# Shaping an antibody interface against a GrpB family protein

A surface that mixes charged side chains, exposed backbone and hydrophobic groups poses a chemical problem: a binder must cover the nonpolar parts while replacing the water it strips from the polar ones. Here the surface belongs to a GrpB family protein from Bacillota, and the binder is an antibody Fv. All structures and effects on binding are computed, and none has been tested by experiment.

Target sequence: MHTKHIEIENYDPKWLFNFNKIKNILVAKLDGFVLDIEHVGSTAVVGLCAKPILDIDVVIKDYSNFDLIKRKLSKLGYTCEGDLGIPDRFAFCYDESKSKLFRHHLYVCPVFF

Starting design: VH: EVQLQESGPSLVKPSQTLSLTCSVTGDSISRGGWSWIRKFPGNKLEYMGYIGRLGITLYHPSLKSRISITRDTSKNQHYLQLSSVTTEDTATYYCANRGFRYWGEGTLVTVSA VL: DIVLTQSPATLSVTPGDSVSLSCRASQSIGNILHWYQQKSHESPRLLIKYASKLMSGIPSRFSGSGSGTDFTLSINSVETEDFGMYFCQQVYTSHPTFGGGTKLEIK

The predicted pose of the binder on its target:
């Protein structure tokens, strides 16, 4: 029931627009703790067909404030899923019932990853 | 494919400012943050600093009073300035991407009277 | 700063030998340790991330292991193109540091 079949679509300029909306929210919420917010993956490549799911990297200095960062993200509706098999890159999911943000995957990683 | 190339003077006098340019070319995957690293005579590597797309910098504490990393996104370049150099700043200087996957070829800078 | 101590400083071997290079960290860094190869007049080449993840395009004779403070780079059956410097790097903190290197040279 909650599993959705998401197909490849032609590049949509609204992917960049929606990334910027999410970026602005994250920068505001995580002020002082992030070094960068990067749009990555296929939806970040202009003109490339992709599943309409954004991939977003939150670049942090190191893990010294990670628990605080997790708590701030939980107030936006994100839950940490662990590293999902990729060392030192933590995946977050969000509860769509609590968020109107465009569908995305969020990752938190130290700056030198 | 991503390529990085350092450029600048190979000889700098003590007390002057060392200024280097890193030129980045390649496909869209090259648009992350950037680092400078140097290798001293005797094979000692030292991380110098980072700049991200938000303009936030991160510098080695020992260099913080002398280092400036800036960028010009319209030229796809980033720059290293190191002020008040001494002979101890003689090294091969490299630029690299945030993840250290892509490195420039390196440029030797000699600080000598 | 986190100090990385590499040993031995020099390792002299014959092609076909299998070798192990050591990197010890001054404090626990989990698995946040990378390995590089650097040949004369070349840029460093990233071999392994996160102690054990072999990078794409790196021969399978290279492998890495360890966690915490003790890390090992292994080369099974050294080839002539493998001679050069090997550096470990920690990126556990926002202040990366490198080991002093191990020179792998022909006997």
């Amino acid at each position: 029931m909650h599993t959705k079949h998401i197909e490849i679509e032609n590049y949509d300029p609204k992917w960049l627009f929606n990334f910027n909306k999410i970026k602005n929210i994250l920068v505001a919420k995580l002020d002082g703790f992030v070094l960068d917010i990067e749009h990555v993956g296929s939806t970040a490549v202009v003109g490339l067909c992709a599943k309409p799911i954004l991939d977003i990297d939150v670049v942090i200095k190191d893990y010294s404030n990670f628990d605080l960062i997790k708590r701030k993200l939980s107030k936006l509706g994100y839950t940490c899923e662990g590293d999902l098999g990729i060392p030192d890159r933590f995946a977050f999911c969000y509860d769509e019932s609590k968020s109107k943000l465009f569908r995305h995957h969020l990752y938190v990683c130290p700056v030198f990853f | 494919e991503v390529q990085l190339q350092e450029s600048g003077p190979s000889l700098v006098k003590p007390s002057q400012t060392l200024s280097l340019t890193c030129s980045v070319t390649g496909d869209s995957i090259s648009r992350g943050g950037w680092s400078w690293i140097r290798k001293f005579p005797g094979n000692k590597l030292e991380y110098m600093g980072y700049i991200g797309r938000l303009g936030i910098t991160l510098y080695h504490p020992s260099l913080k009073s002398r280092i400036s990393i800036t960028r010009d996104t319209s030229k796809n370049q980033h720059y290293l300035q190191l002020s008040s150099v001494t002979t101890e700043d003689t090294a091969t200087y490299y630029c690299a991407n945030r993840g250290f996957r892509y490195w420039g070829e390196g440029t030797l800078v000699t600080v000598s009277a | 700063d986190i100090v990385l101590t590499q040993s031995p400083a020099t390792l002299s071997v014959t092609p076909g030998d299998s070798v192990s290079l050591s990197c010890r960290a001054s404090q626990s860094i989990g698995n946040i340790l990378h390995w590089y190869q650097q040949k004369s007049h070349e840029s460093p080449r990233l071999l392994i991330k996160y102690a054990s993840k072999l990078m794409s395009g790196i021969p399978s004779r290279f492998s890495g292991s360890g966690s915490g403070t003790d890390f090992t780079l292994s080369i099974n059956s050294v080839e002539t193109e493998d001679f050069g410097m090997y550096f470990c790097q920690q990126v556990y903190t926002s202040h990366p540091t490198f080991g002093g290197g191990t020179k792998l040279e022909i006997k």

Numbering is sequential along each chain. Initially, heavy-chain R53 and R98 pair with target D36 and E38, respectively, while both antibody chains surround target F112.

## The acidic strand and its surroundings

The first candidate, heavy-chain R53S + light-chain Y50W, is predicted to boost binding greatly. Serine gives up arginine's salt bridge to target D36 and its hydrogen bond to the I37 backbone, but hydrogen-bonds to target K23 and D36. A small hydroxyl may suit these opposite charges better than a long cation. Tryptophan covers target D88 and F113 as tyrosine does. Both edits carry forward.

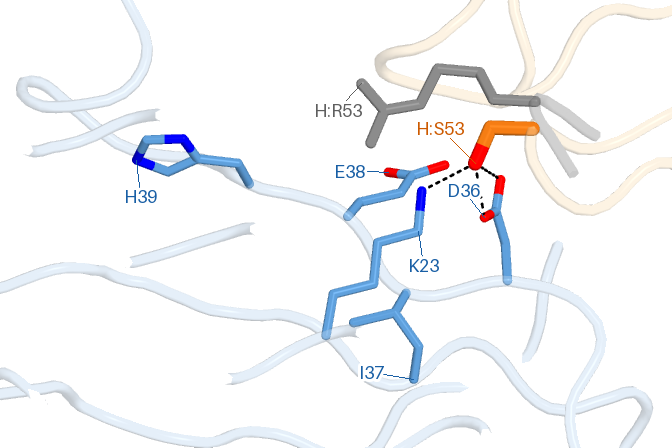
Heavy-chain R53S near target K23, D36 and I37, with the old side chain gray, the new one orange and target residues blue. In every panel, a dashed line is a polar contact in that particular model; the description keeps to bonds found in a majority of the models.

Heavy-chain S30T + G52S + light-chain W50Y gives a predicted gain. Unlike glycine, heavy-chain S52 hydrogen-bonds to the target L35 backbone and rests against D36. The restored tyrosine bonds to the target F113 backbone, while threonine, like serine before it, only grazes target K23. Satisfying backbone groups plausibly helps, and all three edits are kept.

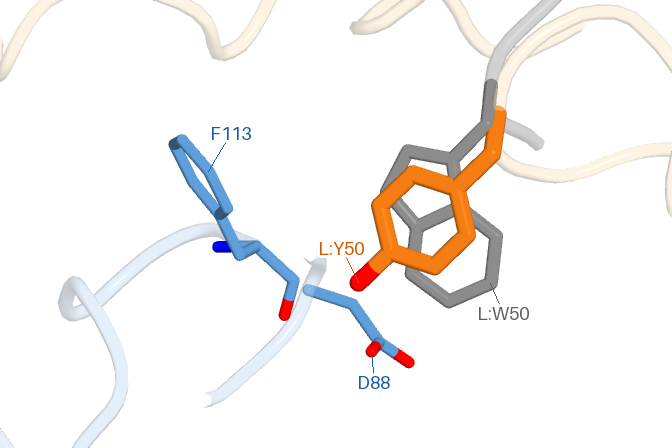
Light-chain W50Y beside target D88 and F113.

Heavy-chain L58D + R98F is expected to hurt severely. The edits remove a leucine lying against target K61 and an arginine that now pairs with target E38 and D57. Phenylalanine cannot replace those salt bridges, a possible cause, but the modeled placement is too uncertain to reveal new contacts. The best design so far stands.

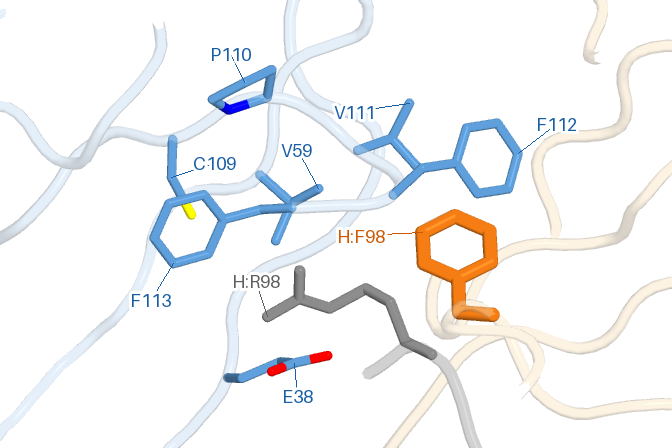
Heavy-chain R98F with target E38, V59 and V111.

For heavy-chain G32F + S52R + I56T, the predicted loss is also large, and no reliable binding arrangement emerges. Two bulky replacements may crowd target D36, while threonine offers target L35 less hydrocarbon than isoleucine. None is kept.

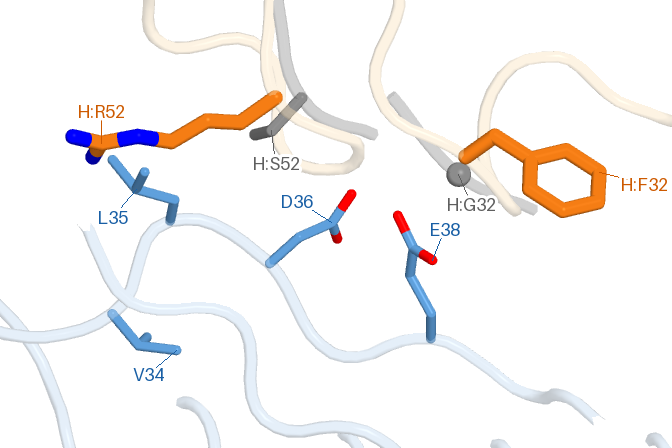
Heavy-chain S52R + G32F, laid onto the earlier pose, near target L35, D36 and E38.

## The hydrophobic patch and its charged rim

Heavy-chain Y50S + light-chain S94Y is predicted to diminish binding. The heavy-chain ring spans target L35, V111 and F112, whereas serine scarcely reaches F112. The new light-chain tyrosine simply retains contact with target K61, apparently too little compensation, and both edits are dropped.

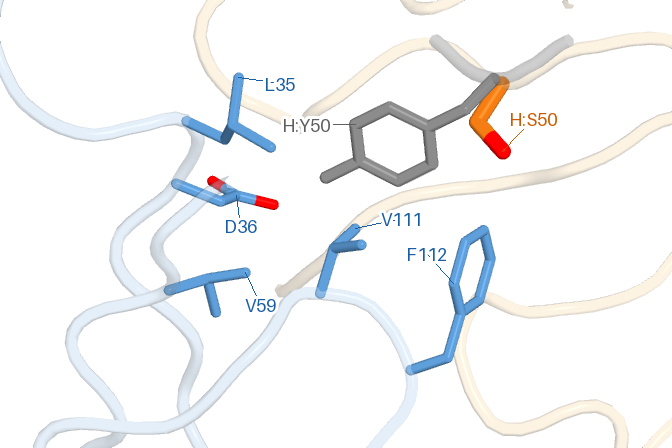
Heavy-chain Y50S facing target L35, V111 and F112.

Heavy-chain S53K + L58F is computed to be unfavorable. Phenylalanine extends leucine's contact with target K61 to L35, V111 and F112, and lysine gains a salt bridge to target E38. However, serine's side-chain bond to target D36 disappears, as does the bond from the heavy-chain G33 backbone to target E38. These losses may outweigh the added packing, and the pair is set aside.

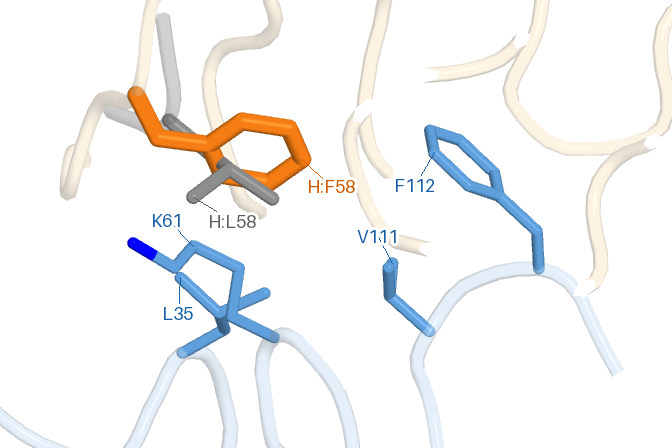
Heavy-chain L58F near target L35, K61, V111 and F112, with the old binder laid onto the new pose.

Heavy-chain G32Q + light-chain S94R is predicted to destabilize the complex. Arginine adds a salt bridge to target D62 and a hydrogen bond to S64, but places a positive charge beside target K61, where serine is neutral. Glutamine finds no lasting partner, and neighboring heavy-chain G33 loses its bond to target E38. Either cost could matter, and neither edit stays.

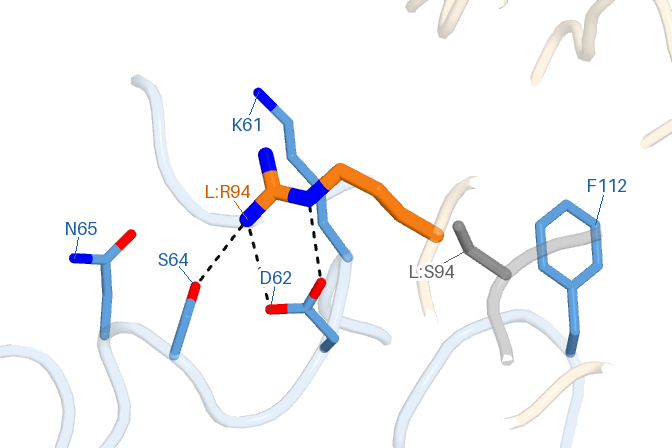
Light-chain S94R beside target K61, D62 and S64.

With heavy-chain T30M + light-chain P96R comes a predicted loss. The methionine backbone bonds to target K23, and heavy-chain R31 gains bonds to target H39. Arginine touches target F112 as proline does, but heavy-chain Y50 loses that ring, and heavy-chain G33 releases target E38. Charge in a hydrophobic cluster may be costly. The candidate is discarded.

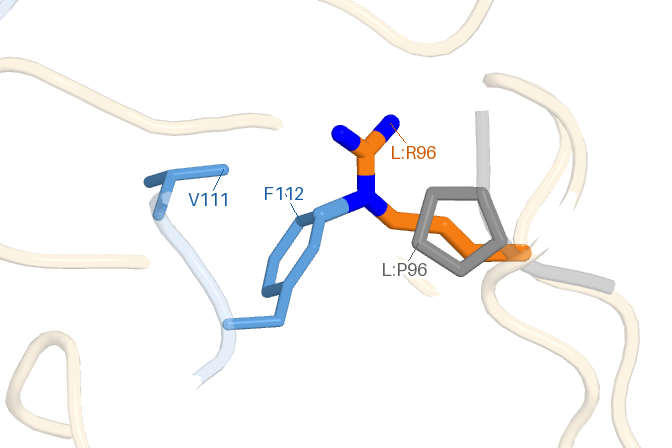
Light-chain P96R next to target V111 and F112.

## The acidic center and its neighboring loops

Heavy-chain G33L + R98E is computed to be strongly unfavorable. Leucine reaches target V111 but lacks glycine's backbone bond to target E38, and glutamate puts a like charge near E38 in place of arginine's salt bridges. The antibody shifts, consistent with repulsion or crowding, and the edits are dropped.

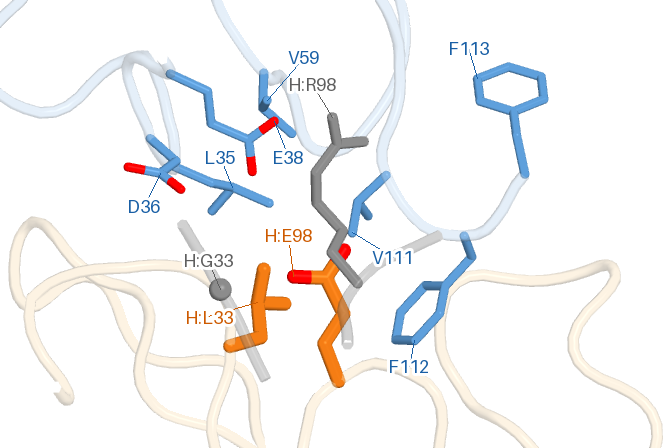
Heavy-chain R98E + G33L around target E38, V59 and V111.

Heavy-chain R98G + F100N brings a large predicted loss. Glycine forfeits both salt bridges and the packing against target V59 and V111, while asparagine fails to maintain phenylalanine's contact with target F112. Emptying this region appears costly even without repulsion. The best design so far is unchanged.

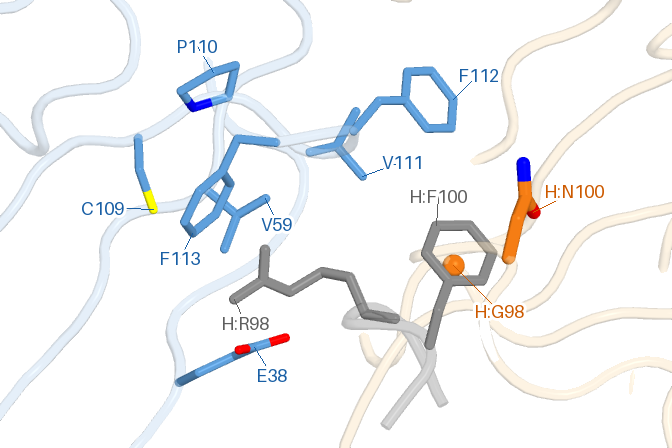
Heavy-chain R98G + F100N with target E38, V111 and F112.

Heavy-chain R31I + light-chain V91T is expected to help. Isoleucine loses arginine's bond to the target A44 backbone and only brushes target E38 and H39. Threonine keeps valine's contact with target F112, whose backbone gains a bond from light-chain K49, although some other contacts with target F112 and F113 vanish. These exchanges do not clearly explain the result. Both edits carry forward.

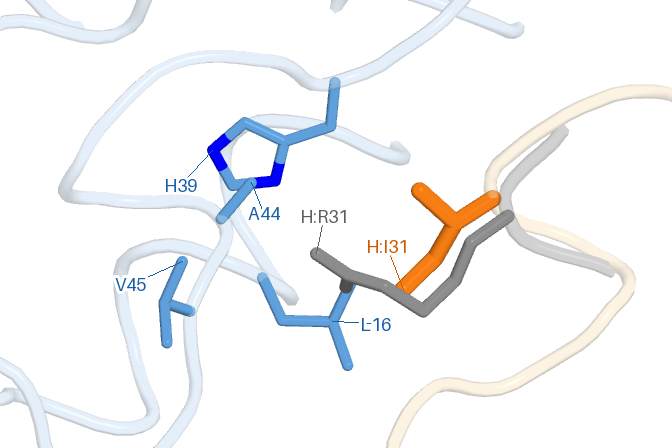
Heavy-chain R31I near target H39 and A44.

## The strand edge and the flanking aromatic contacts

Heavy-chain I31R + S53R is predicted to diminish binding sharply. Heavy-chain R31 finds no consistent partner, and R53 recovers its salt bridge to target D36 at the expense of serine's bond to target K23. Light-chain K49 and Y50 also lose contacts with target F112 and D88, respectively. The result supports a preference for serine without isolating it, and neither reversal is kept.

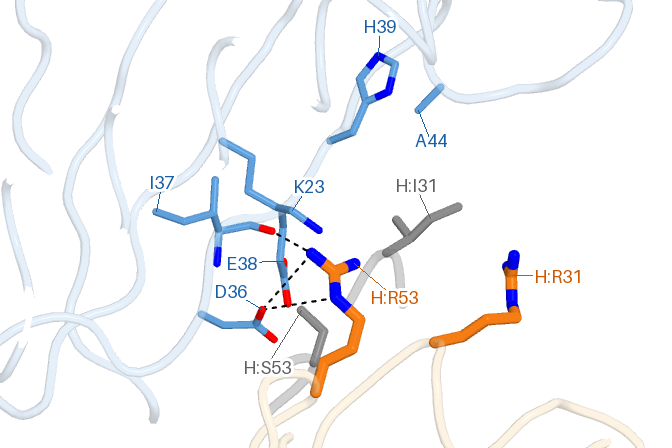
Heavy-chain S53R + I31R with target K23, D36 and A44.

Heavy-chain I31R + S52G + light-chain P96L is expected to hurt. Arginine regains the target A44 backbone and leucine preserves contact with target F112, but glycine loses serine's bond to the target L35 backbone. The missing hydroxyl is a plausible cause, and the candidate is set aside.

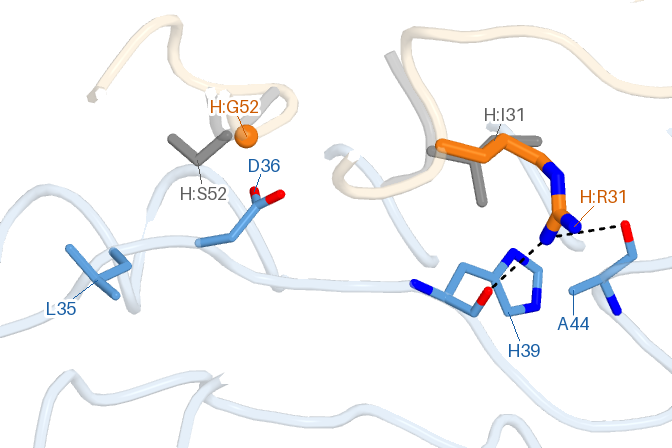
Heavy-chain I31R + S52G near target L35, D36 and A44.

Heavy-chain T30D + Y50F yields a predicted loss. Phenylalanine retains tyrosine's contact with target V111 but not L35, suggesting that the hydroxyl helps seat the ring. Aspartate replaces a threonine with no lasting contact and only skims target H39, though its charge could also contribute. Both are dropped.

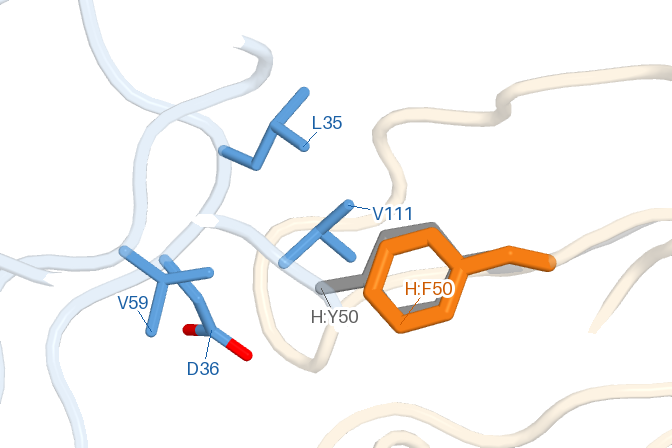
Heavy-chain Y50F beside target L35 and V111.

Heavy-chain S53M + light-chain Y50R is predicted to destabilize the complex. Methionine lies against target D36 but cannot reproduce serine's side-chain hydrogen bonds. Arginine pairs with target D88 and bonds to the F113 backbone, yet surrenders tyrosine's packing across target P87, D88 and F113. The new bonds seem insufficient repayment, and neither edit is adopted.

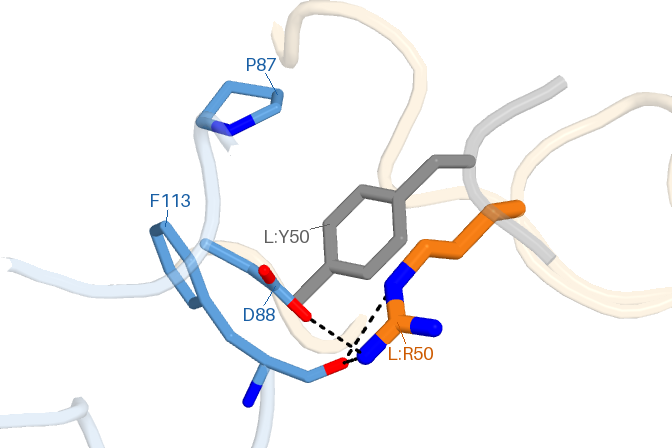
Light-chain Y50R facing target P87, D88 and F113.

## The whole interface

The best design overall carries heavy-chain S30T + R31I + G52S + R53S + light-chain V91T, a large predicted gain over the start, with a confidently modeled interface.

Final design: VH: EVQLQESGPSLVKPSQTLSLTCSVTGDSITIGGWSWIRKFPGNKLEYMGYISSLGITLYHPSLKSRISITRDTSKNQHYLQLSSVTTEDTATYYCANRGFRYWGEGTLVTVSA VL: DIVLTQSPATLSVTPGDSVSLSCRASQSIGNILHWYQQKSHESPRLLIKYASKLMSGIPSRFSGSGSGTDFTLSINSVETEDFGMYFCQQTYTSHPTFGGGTKLEIK

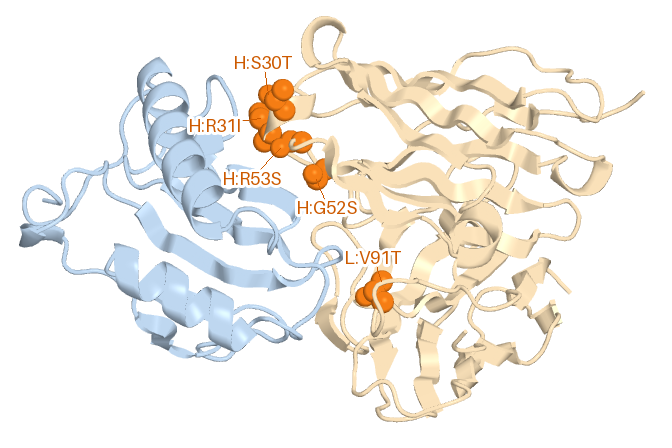
The final complex, with the target pale blue, the binder pale orange and side chains that differ from the start as orange spheres.

Because every candidate combines edits, preferences at single positions are inferences. Along the target strand, the predictions favor small hydrogen-bonding residues: heavy-chain S52 for the target L35 backbone, heavy-chain S53 for target K23 and D36, and heavy-chain G33, whose backbone meets target E38. They favor arginine at heavy-chain 98, which pairs with target E38 and D57 while lying against V59 and V111. Every candidate that replaces it suffers a large predicted loss.

Around this center, the predictions favor tyrosine at position 50 of both chains and an uncharged enclosure for target F112, built from heavy-chain Y47 and F100 and light-chain T91 and P96. They disfavor long side chains at heavy-chain 32, 33, 52 and 53, arginine at light-chain 94 or 96, and new salt bridges that come at the cost of existing hydrogen bonds or aromatic packing.